Interviewer: The target is a putative bacterial pterin-4-alpha-carbinolamine dehydratase: MRTNDANKLLANRSCRSCVWGVKLPGEKIGEYKSQISSEWSFESDGGIEKLYRRWKFKNFNEAKAFVDKISELAEAEGHHPDITFSYDYVEIVLYTHKAGGLAEEDFILAAKIDKIL

The starting binder is an antibody Fv, numbered sequentially along each chain: VH: EVQLVESGGGLVQPGGSLRLSCAASGFTISDGQIHWVRQSPGKGLEWVARIIPSQDSIRYADSVKGRFTISADTSKNTAYLQMNSLRAEDTAIYYCSRKPTDSEVALDYWGQGTLVTVSS VL: DIQMTQSPILLSASVGDRVTITCRASQDIIDNLAWYQQRTNGSPRLLIYSASKLQSGVPSRFSGSRSGTDFTLTISSLQPEDEADYYCQQDYLLPYTFGAGTKVEIK

The two are predicted to dock like this:
């Protein structure tokens, strides 16, 4: 039975309602991958599957403003990415340590980050 | 018509350097990803490096990290692979290929390749 | 790194035959699998992406399927121009990795 409710979309869900720290099976990763930007890169780092994405900015103030929005979102969701930024870029890494890889909360946060800009 | 044309291959001694070019036409390289893939009798097809010019995001295969540098000049619609400290095992045909960022399509267009031979 | 094990290494068949090439991933890659054709002295040409989706301009006799981590390329009726090497490739995780290839010969 398929729902048509917009509340089922990742961007409309809350990380606080997740089953925390559970590594996703492949079929769920496939489903969730279709709901996040194709600009997220799936990469293995030390055997751990992670999501990476990088944004370019004109200057440090614009990069910091984006980080501030991500930080506010991460606090509201209770899930925190690795954030790296400098003069003209921001890079986000998403994974869940407890899961040893990608969990539902990683995809929820990725989908919400996609909507900031 | 989408085209990718590699150039810059040749014969070089171990420890030497070469710079490969990948001239793109029929699309804008900042709208996707450019990948370098090499092919040799010993290792077959091997992914080498990728750049996402819109993100300035770069990744390398472990076998070439620290020796190769991928870059893009969006004003010339051209990507480059600077190869330093070349080794015999780097001998291969080097292809550049495209992956559209906003598509699930794989490496959909490949150039003709350029041969790099590393021999004493 | 994800290993892609391709079989057979060599396949000899007649025009009109149904040809099947298999590829197995060393871990779950979902449907992130592409098939390429490479004719003698040619460049790789994308045939199938996302395990089963046919690339534009590729004849409909080519098809792909997935069962778990096992992937299949099928040529429903082999044609003379299909004589080539065929490669699978996972594009789930960097670094991307390729199968060792299958040479398809017309006997």

Where do they meet?

Designer: The heavy-chain loops face the target's S38–E39 loop and strand residues S41, E43, R54, K56 and E91. The light-chain loops cover F42 to S44, E49 and a helix running through G26 to K33. Every structure and outcome here is an unverified prediction, not a measurement.

Interviewer: The first mutant combines heavy-chain R50N and Q55R with light-chain Y92S and L94K. On the target, R50 bonds to S41 and E43, Q55 to E39, Y92 to E49, and L94 to the F42 and S44 backbone. Does this reduce binding?

Designer: Yes, sharply, the model predicts. No reliable pose emerges, and the four substitutions can't be blamed separately.

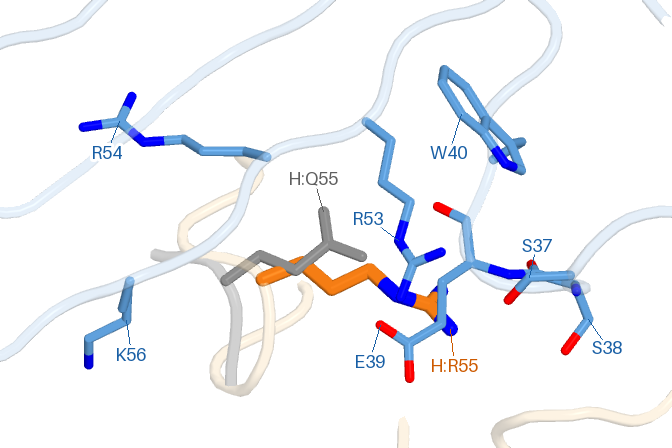
Heavy-chain Q55R overlaid on the earlier pose near target E39, R54 and K56, with old side chains gray, new ones orange and the target blue. Here and below, any dashes link polar atoms that lie close in one sampled model; some don't hold up in repeat predictions, and the text doesn't count them.

Interviewer: Heavy-chain D56 rests against target K56. Does D56I retain, exceed or fall short of the incumbent's binding?

Designer: It is predicted to fall short. Isoleucine still touches K56 and adds a backbone hydrogen bond to target R54, but those basic neighbors probably prefer a negative charge.

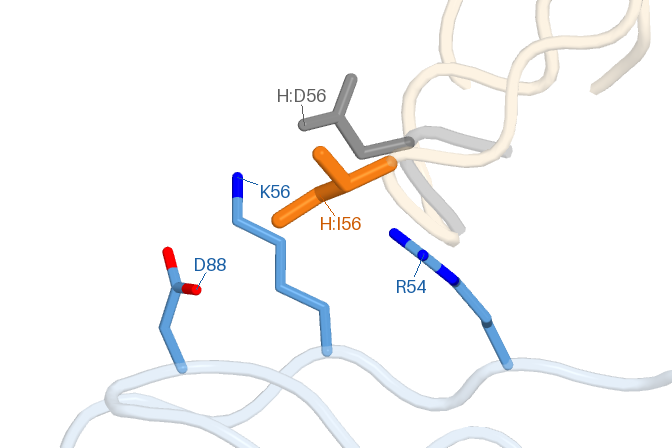
Heavy-chain D56I near target R54, K56 and D88.

Interviewer: Light-chain L93 lies against target F42, E43 and E49. Would L93Y bind more strongly or weakly?

Designer: More weakly, by prediction. Tyrosine also reaches target L102, but three other contacts vanish, including light-chain Y92 against F42. The larger ring may displace its neighbors.

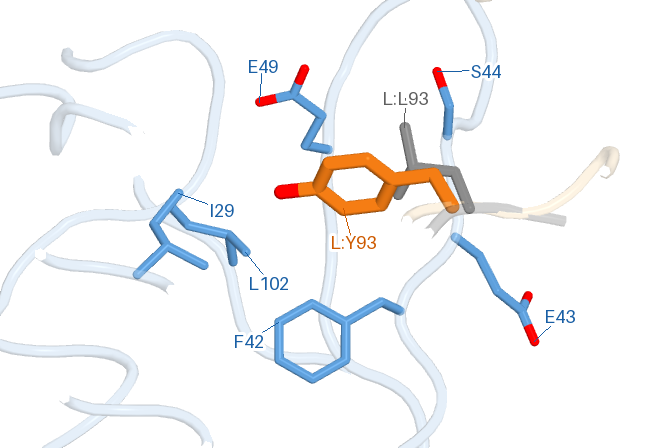
Light-chain L93Y among target F42, E43, E49 and L102.

Interviewer: Light-chain Y92 touches target I29 and F42 and hydrogen-bonds to E49. True or false: Y92Q outperforms the incumbent.

Designer: False, it is expected to bind far worse, with no convincing placement. Glutamine can hydrogen-bond, but lacks the ring that seems to suit F42.

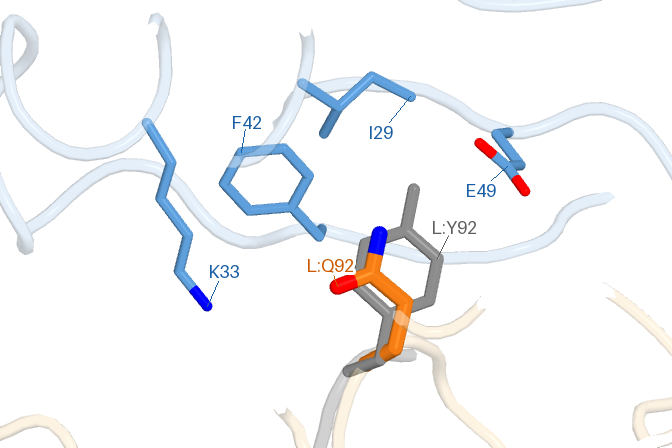
Light-chain Y92Q near target I29, F42 and E49.

Interviewer: Take heavy-chain T101Y and D102E, at the target's S38–E39 loop, with light-chain I30S and N32D. I30 lies on the helix and N32 bonds to target K33. Does this hurt binding?

Designer: Yes, badly, in the model, and the pose becomes uncertain. Losing isoleucine's nonpolar surface could contribute, but nothing isolates it.

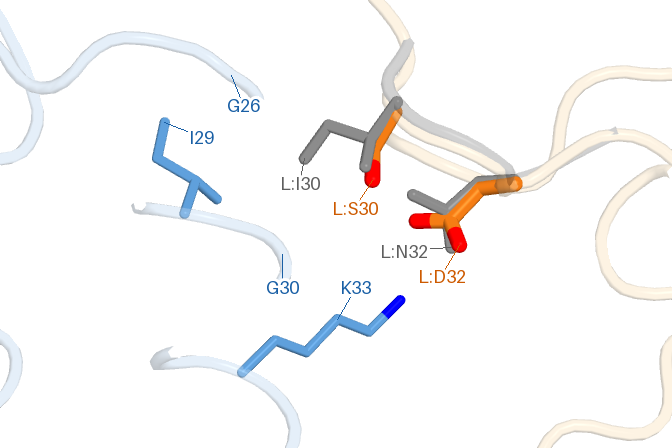
Light-chain I30S and N32D overlaid on the earlier pose beside target G26, I29, G30 and K33.

Interviewer: Heavy-chain R59 forms salt bridges with target E43 and E91. Does R59K reduce binding?

Designer: Yes, the predicted drop is large, with no dependable pose. Lysine keeps the charge, so arginine's reach and broad hydrogen-bonding head probably matter.

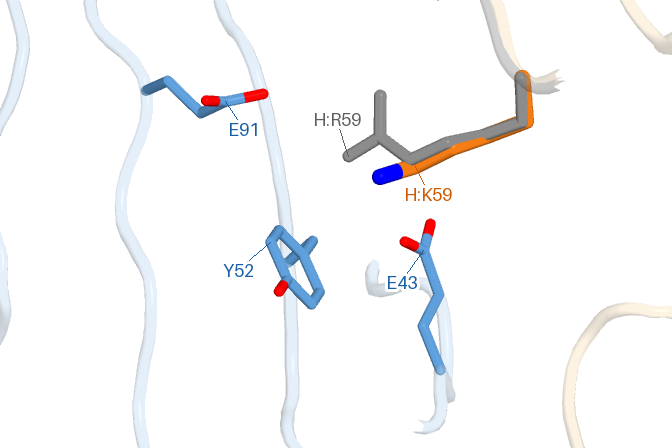
Heavy-chain R59K overlaid on the earlier pose near target E43, Y52 and E91.

Interviewer: Back at heavy-chain D56, against target K56, does D56N retain, exceed or fall short of the incumbent's binding?

Designer: It falls far short in the prediction, without settling anywhere. Asparagine has nearly the same shape, which again suggests charge matters. The contacts don't explain why it fares worse than isoleucine.

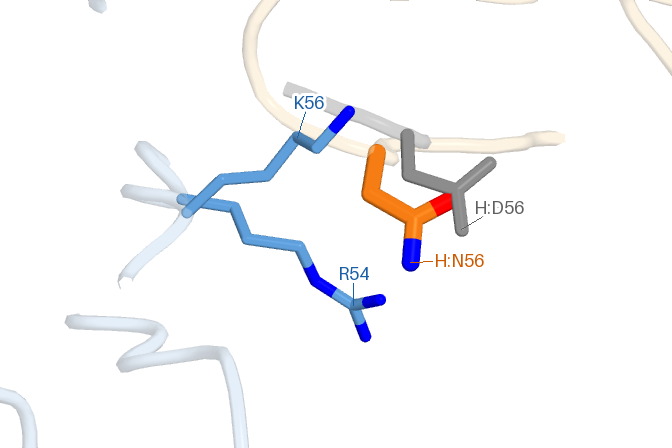
Heavy-chain D56N near target R54 and K56.

Interviewer: Now heavy-chain R59D with light-chain N32L, L93I and L94Y. The original residues hold target E43 and E91, K33, and the F42 strand. Stronger or weaker?

Designer: Much weaker, as computed, with no trustworthy pose. Aspartate facing two glutamates is a plausible cause, though three other substitutions accompany it.

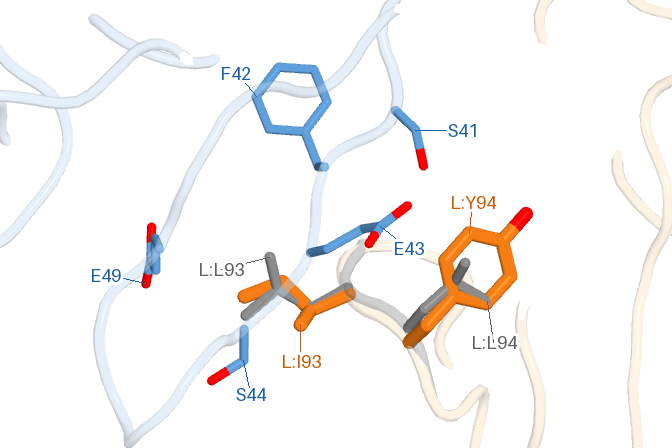
Light-chain L94Y and L93I overlaid on the earlier pose along target S41 to S44 and E49.

Interviewer: Heavy-chain Q55 hydrogen-bonds to target E39, while S57 grazes R54. True or false: Q55L with S57N outperforms the incumbent.

Designer: False, predicted binding is far poorer and the placement unresolved. Leucine cannot make glutamine's side-chain hydrogen bonds, but S57N may share responsibility.

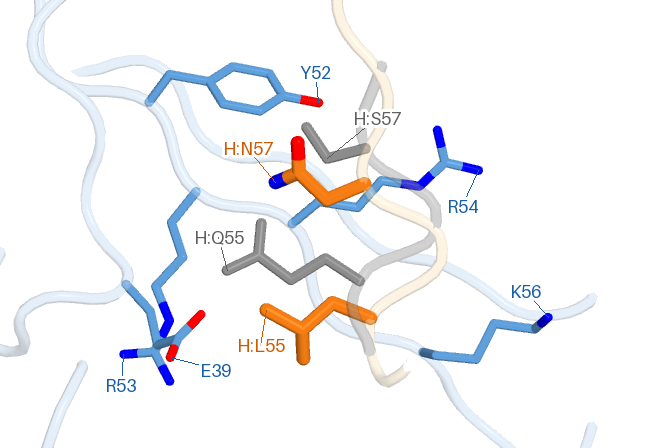
Heavy-chain Q55L and S57N near target E39, R54 and K56.

Interviewer: Heavy-chain P53 just brushes target K56, and light-chain L94 pairs with the F42 and S44 backbone. Do P53V and L94V together hurt binding?

Designer: No, they are predicted to help, and this becomes the incumbent. Neither valine makes a steady contact here. Light-chain L93 gains target S44, while heavy-chain R50, D56 and R59 each lose a contact, so the interface offers no clear explanation.

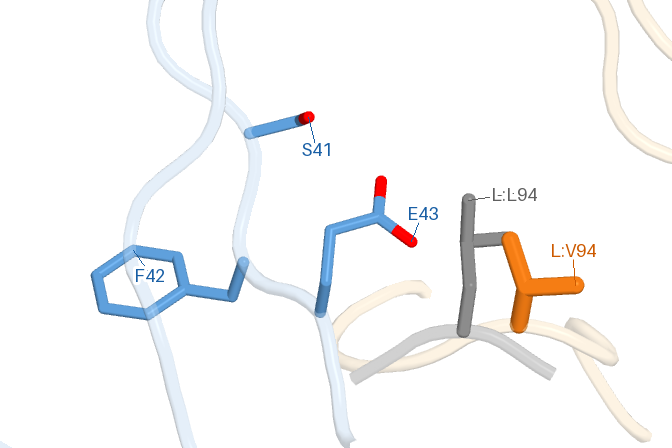
Light-chain L94V beside target S41, F42 and E43.

Interviewer: Heavy-chain I58 has no lasting contact with the target. Does I58P reduce binding?

Designer: No, it increases predicted binding and is carried forward. Proline makes no steady contact either, but heavy-chain R50, D56 and R59 recover theirs with target S41, K56 and E43. It may stiffen the loop in a useful shape.

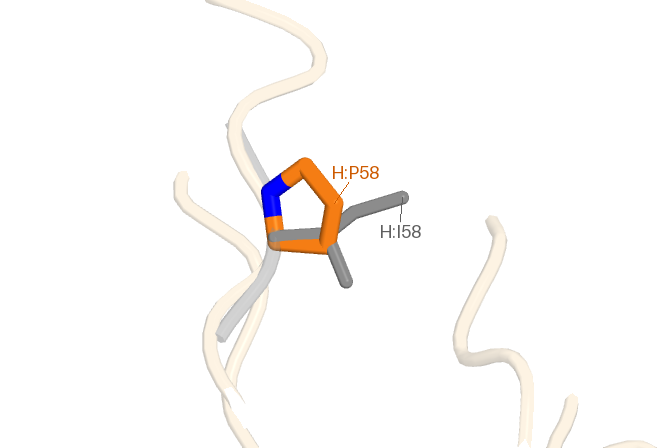
Heavy-chain I58P, with no target residue near enough to draw.

Interviewer: Light-chain Y92 now touches target F42 and bonds to E49. Does Y92H retain, exceed or fall short of the incumbent's binding?

Designer: It roughly retains it in the model, so tyrosine stays. Histidine keeps both interactions, with some gains and losses elsewhere. Given glutamine's result, a ring that can hydrogen-bond seems to be what counts.

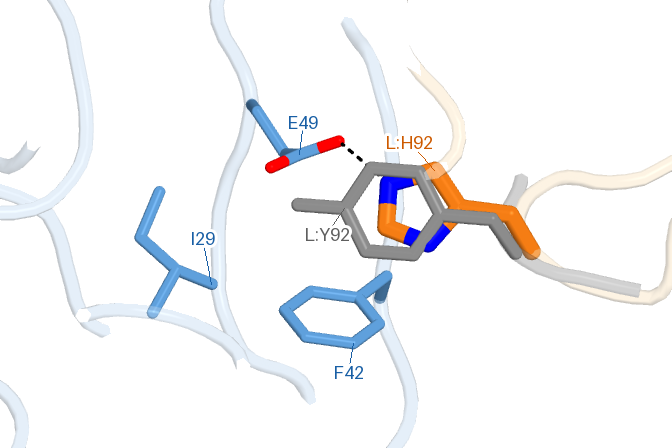
Light-chain Y92H near target I29, F42 and E49.

Interviewer: Heavy-chain Q55 now bonds to target E39 and R54, and light-chain N32 to K33. Would Q55W with N32I be stronger or weaker?

Designer: Far weaker, by prediction, with no credible pose. Two polar amides give way to hydrophobic groups beside charged residues, and either could be responsible.

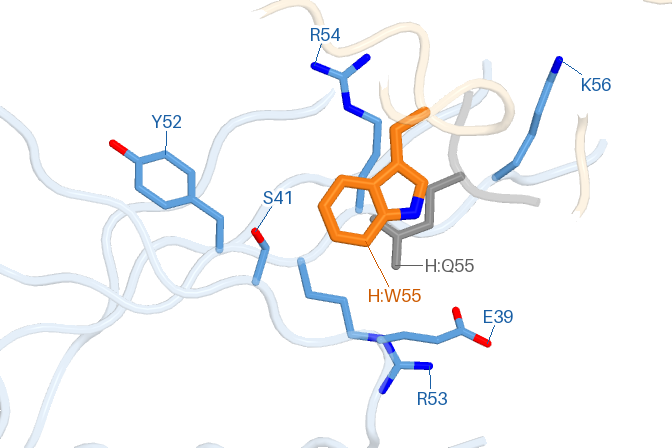
Heavy-chain Q55W near target E39, Y52, R54 and K56.

Interviewer: Consider heavy-chain I52G and T101Q with light-chain Y92Q and Y96F. I52 and Y96 skim target S41, T101 holds S38 and E39, and Y92 holds F42 and E49. True or false: this outperforms the incumbent.

Designer: False, it is expected to do much worse, and its position is unclear. Y92Q was very costly alone and may suffice to explain that.

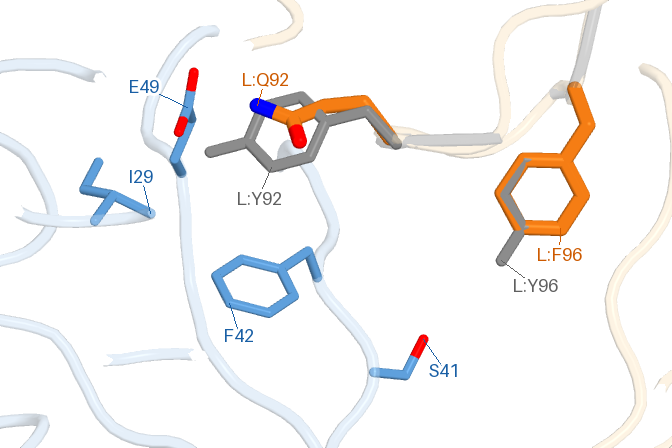
Light-chain Y92Q and Y96F overlaid on the earlier pose near target S41, F42 and E49.

Interviewer: Pair heavy-chain Q55W, replacing the partner of target E39 and R54, with D102S, where aspartate scarcely reaches S38. Does that hurt binding?

Designer: Yes, severely, the model suggests, again without a firm pose. Both tryptophan mutants fare poorly, hinting that its bulk doesn't fit, though it never appears alone.

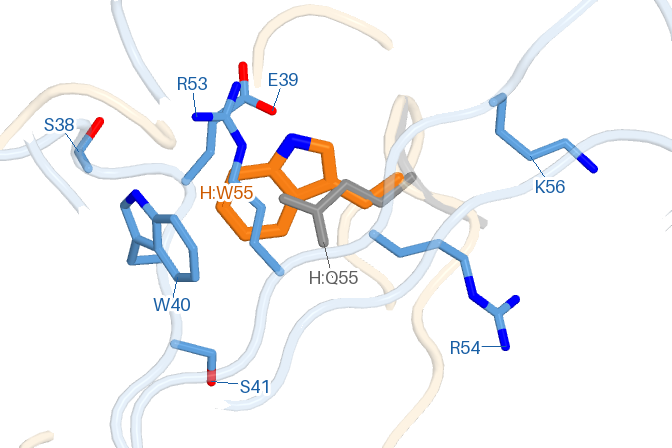
Heavy-chain Q55W overlaid on the earlier pose near target S38, E39, R54 and K56.

Interviewer: Take heavy-chain Q33S, S54K and T101F with light-chain Y96N. Q33 has no steady contact, S54 grazes target E39 and K56, T101 holds S38 and E39, and Y96 skims S41. Does this reduce binding?

Designer: No, predicted binding rises, and all four are kept. Heavy-chain K54 forms a salt bridge with target E39, while Q55 loses its bond to that side chain. F101 keeps the backbone bond to S38 and lies against both S38 and E39, and heavy-chain D102 gains a bond to S38. Heavy-chain S33 and light-chain N96 make no steady contact. A better grip on the loop is plausible, but the credit can't be divided.

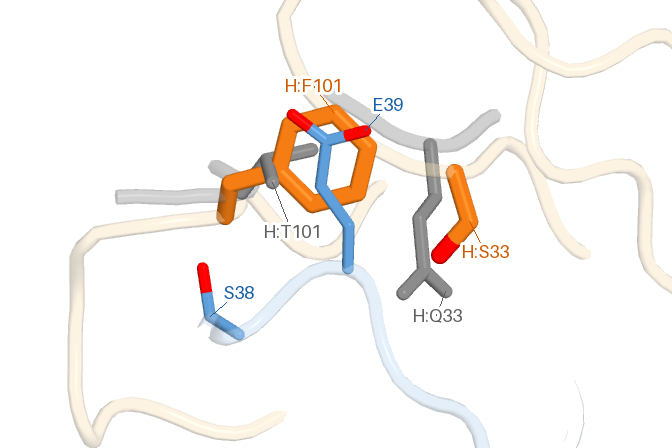
Heavy-chain T101F and Q33S, with target S38 and E39.

Interviewer: Which design is best overall?

Designer: That last mutant, predicted to bind far better than the start, with a confidently modelled interface. It carries heavy-chain Q33S, P53V, S54K, I58P and T101F, plus light-chain L94V and Y96N: VH: EVQLVESGGGLVQPGGSLRLSCAASGFTISDGSIHWVRQSPGKGLEWVARIIVKQDSPRYADSVKGRFTISADTSKNTAYLQMNSLRAEDTAIYYCSRKPFDSEVALDYWGQGTLVTVSS VL: DIQMTQSPILLSASVGDRVTITCRASQDIIDNLAWYQQRTNGSPRLLIYSASKLQSGVPSRFSGSRSGTDFTLTISSLQPEDEADYYCQQDYLVPNTFGAGTKVEIK

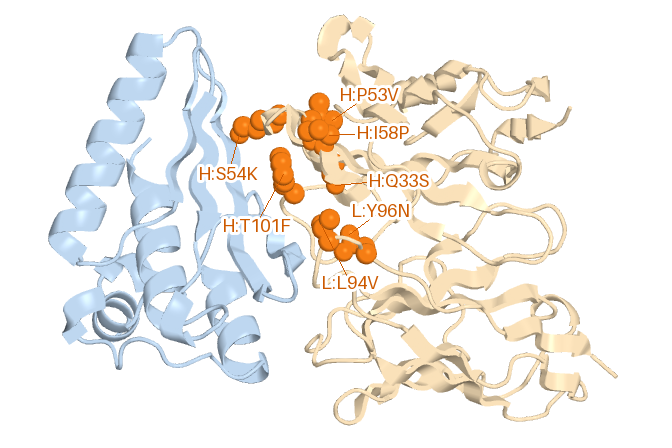
The final complex, with the target pale blue, the binder pale orange and substituted side chains as orange spheres.

Interviewer: What does this target want from a binder?

Designer: On the heavy-chain side, the predictions favor arginines at 50 and 59 facing target E43, glutamine at 55 bonding to the E39 and R54 backbone, and aspartate at 56 beside K56. Proline at 58 appears to support them. Lysine at 54 and phenylalanine at 101 suit the S38–E39 loop, at least in combination.

On the light-chain side, they favor a hydrogen-bonding ring at 92 against target F42 and E49, and leucine over tyrosine at 93. The best design also has valine at 94 pairing backbone to backbone with F42 and S44, isoleucine at 30 on the helix, and amides at 27 and 32 bonding to E49 and K33.

They argue against neutralizing heavy-chain D56, swapping R59 even for lysine, removing the ring at light-chain 92 and, less certainly, placing hydrophobic bulk at heavy-chain 55.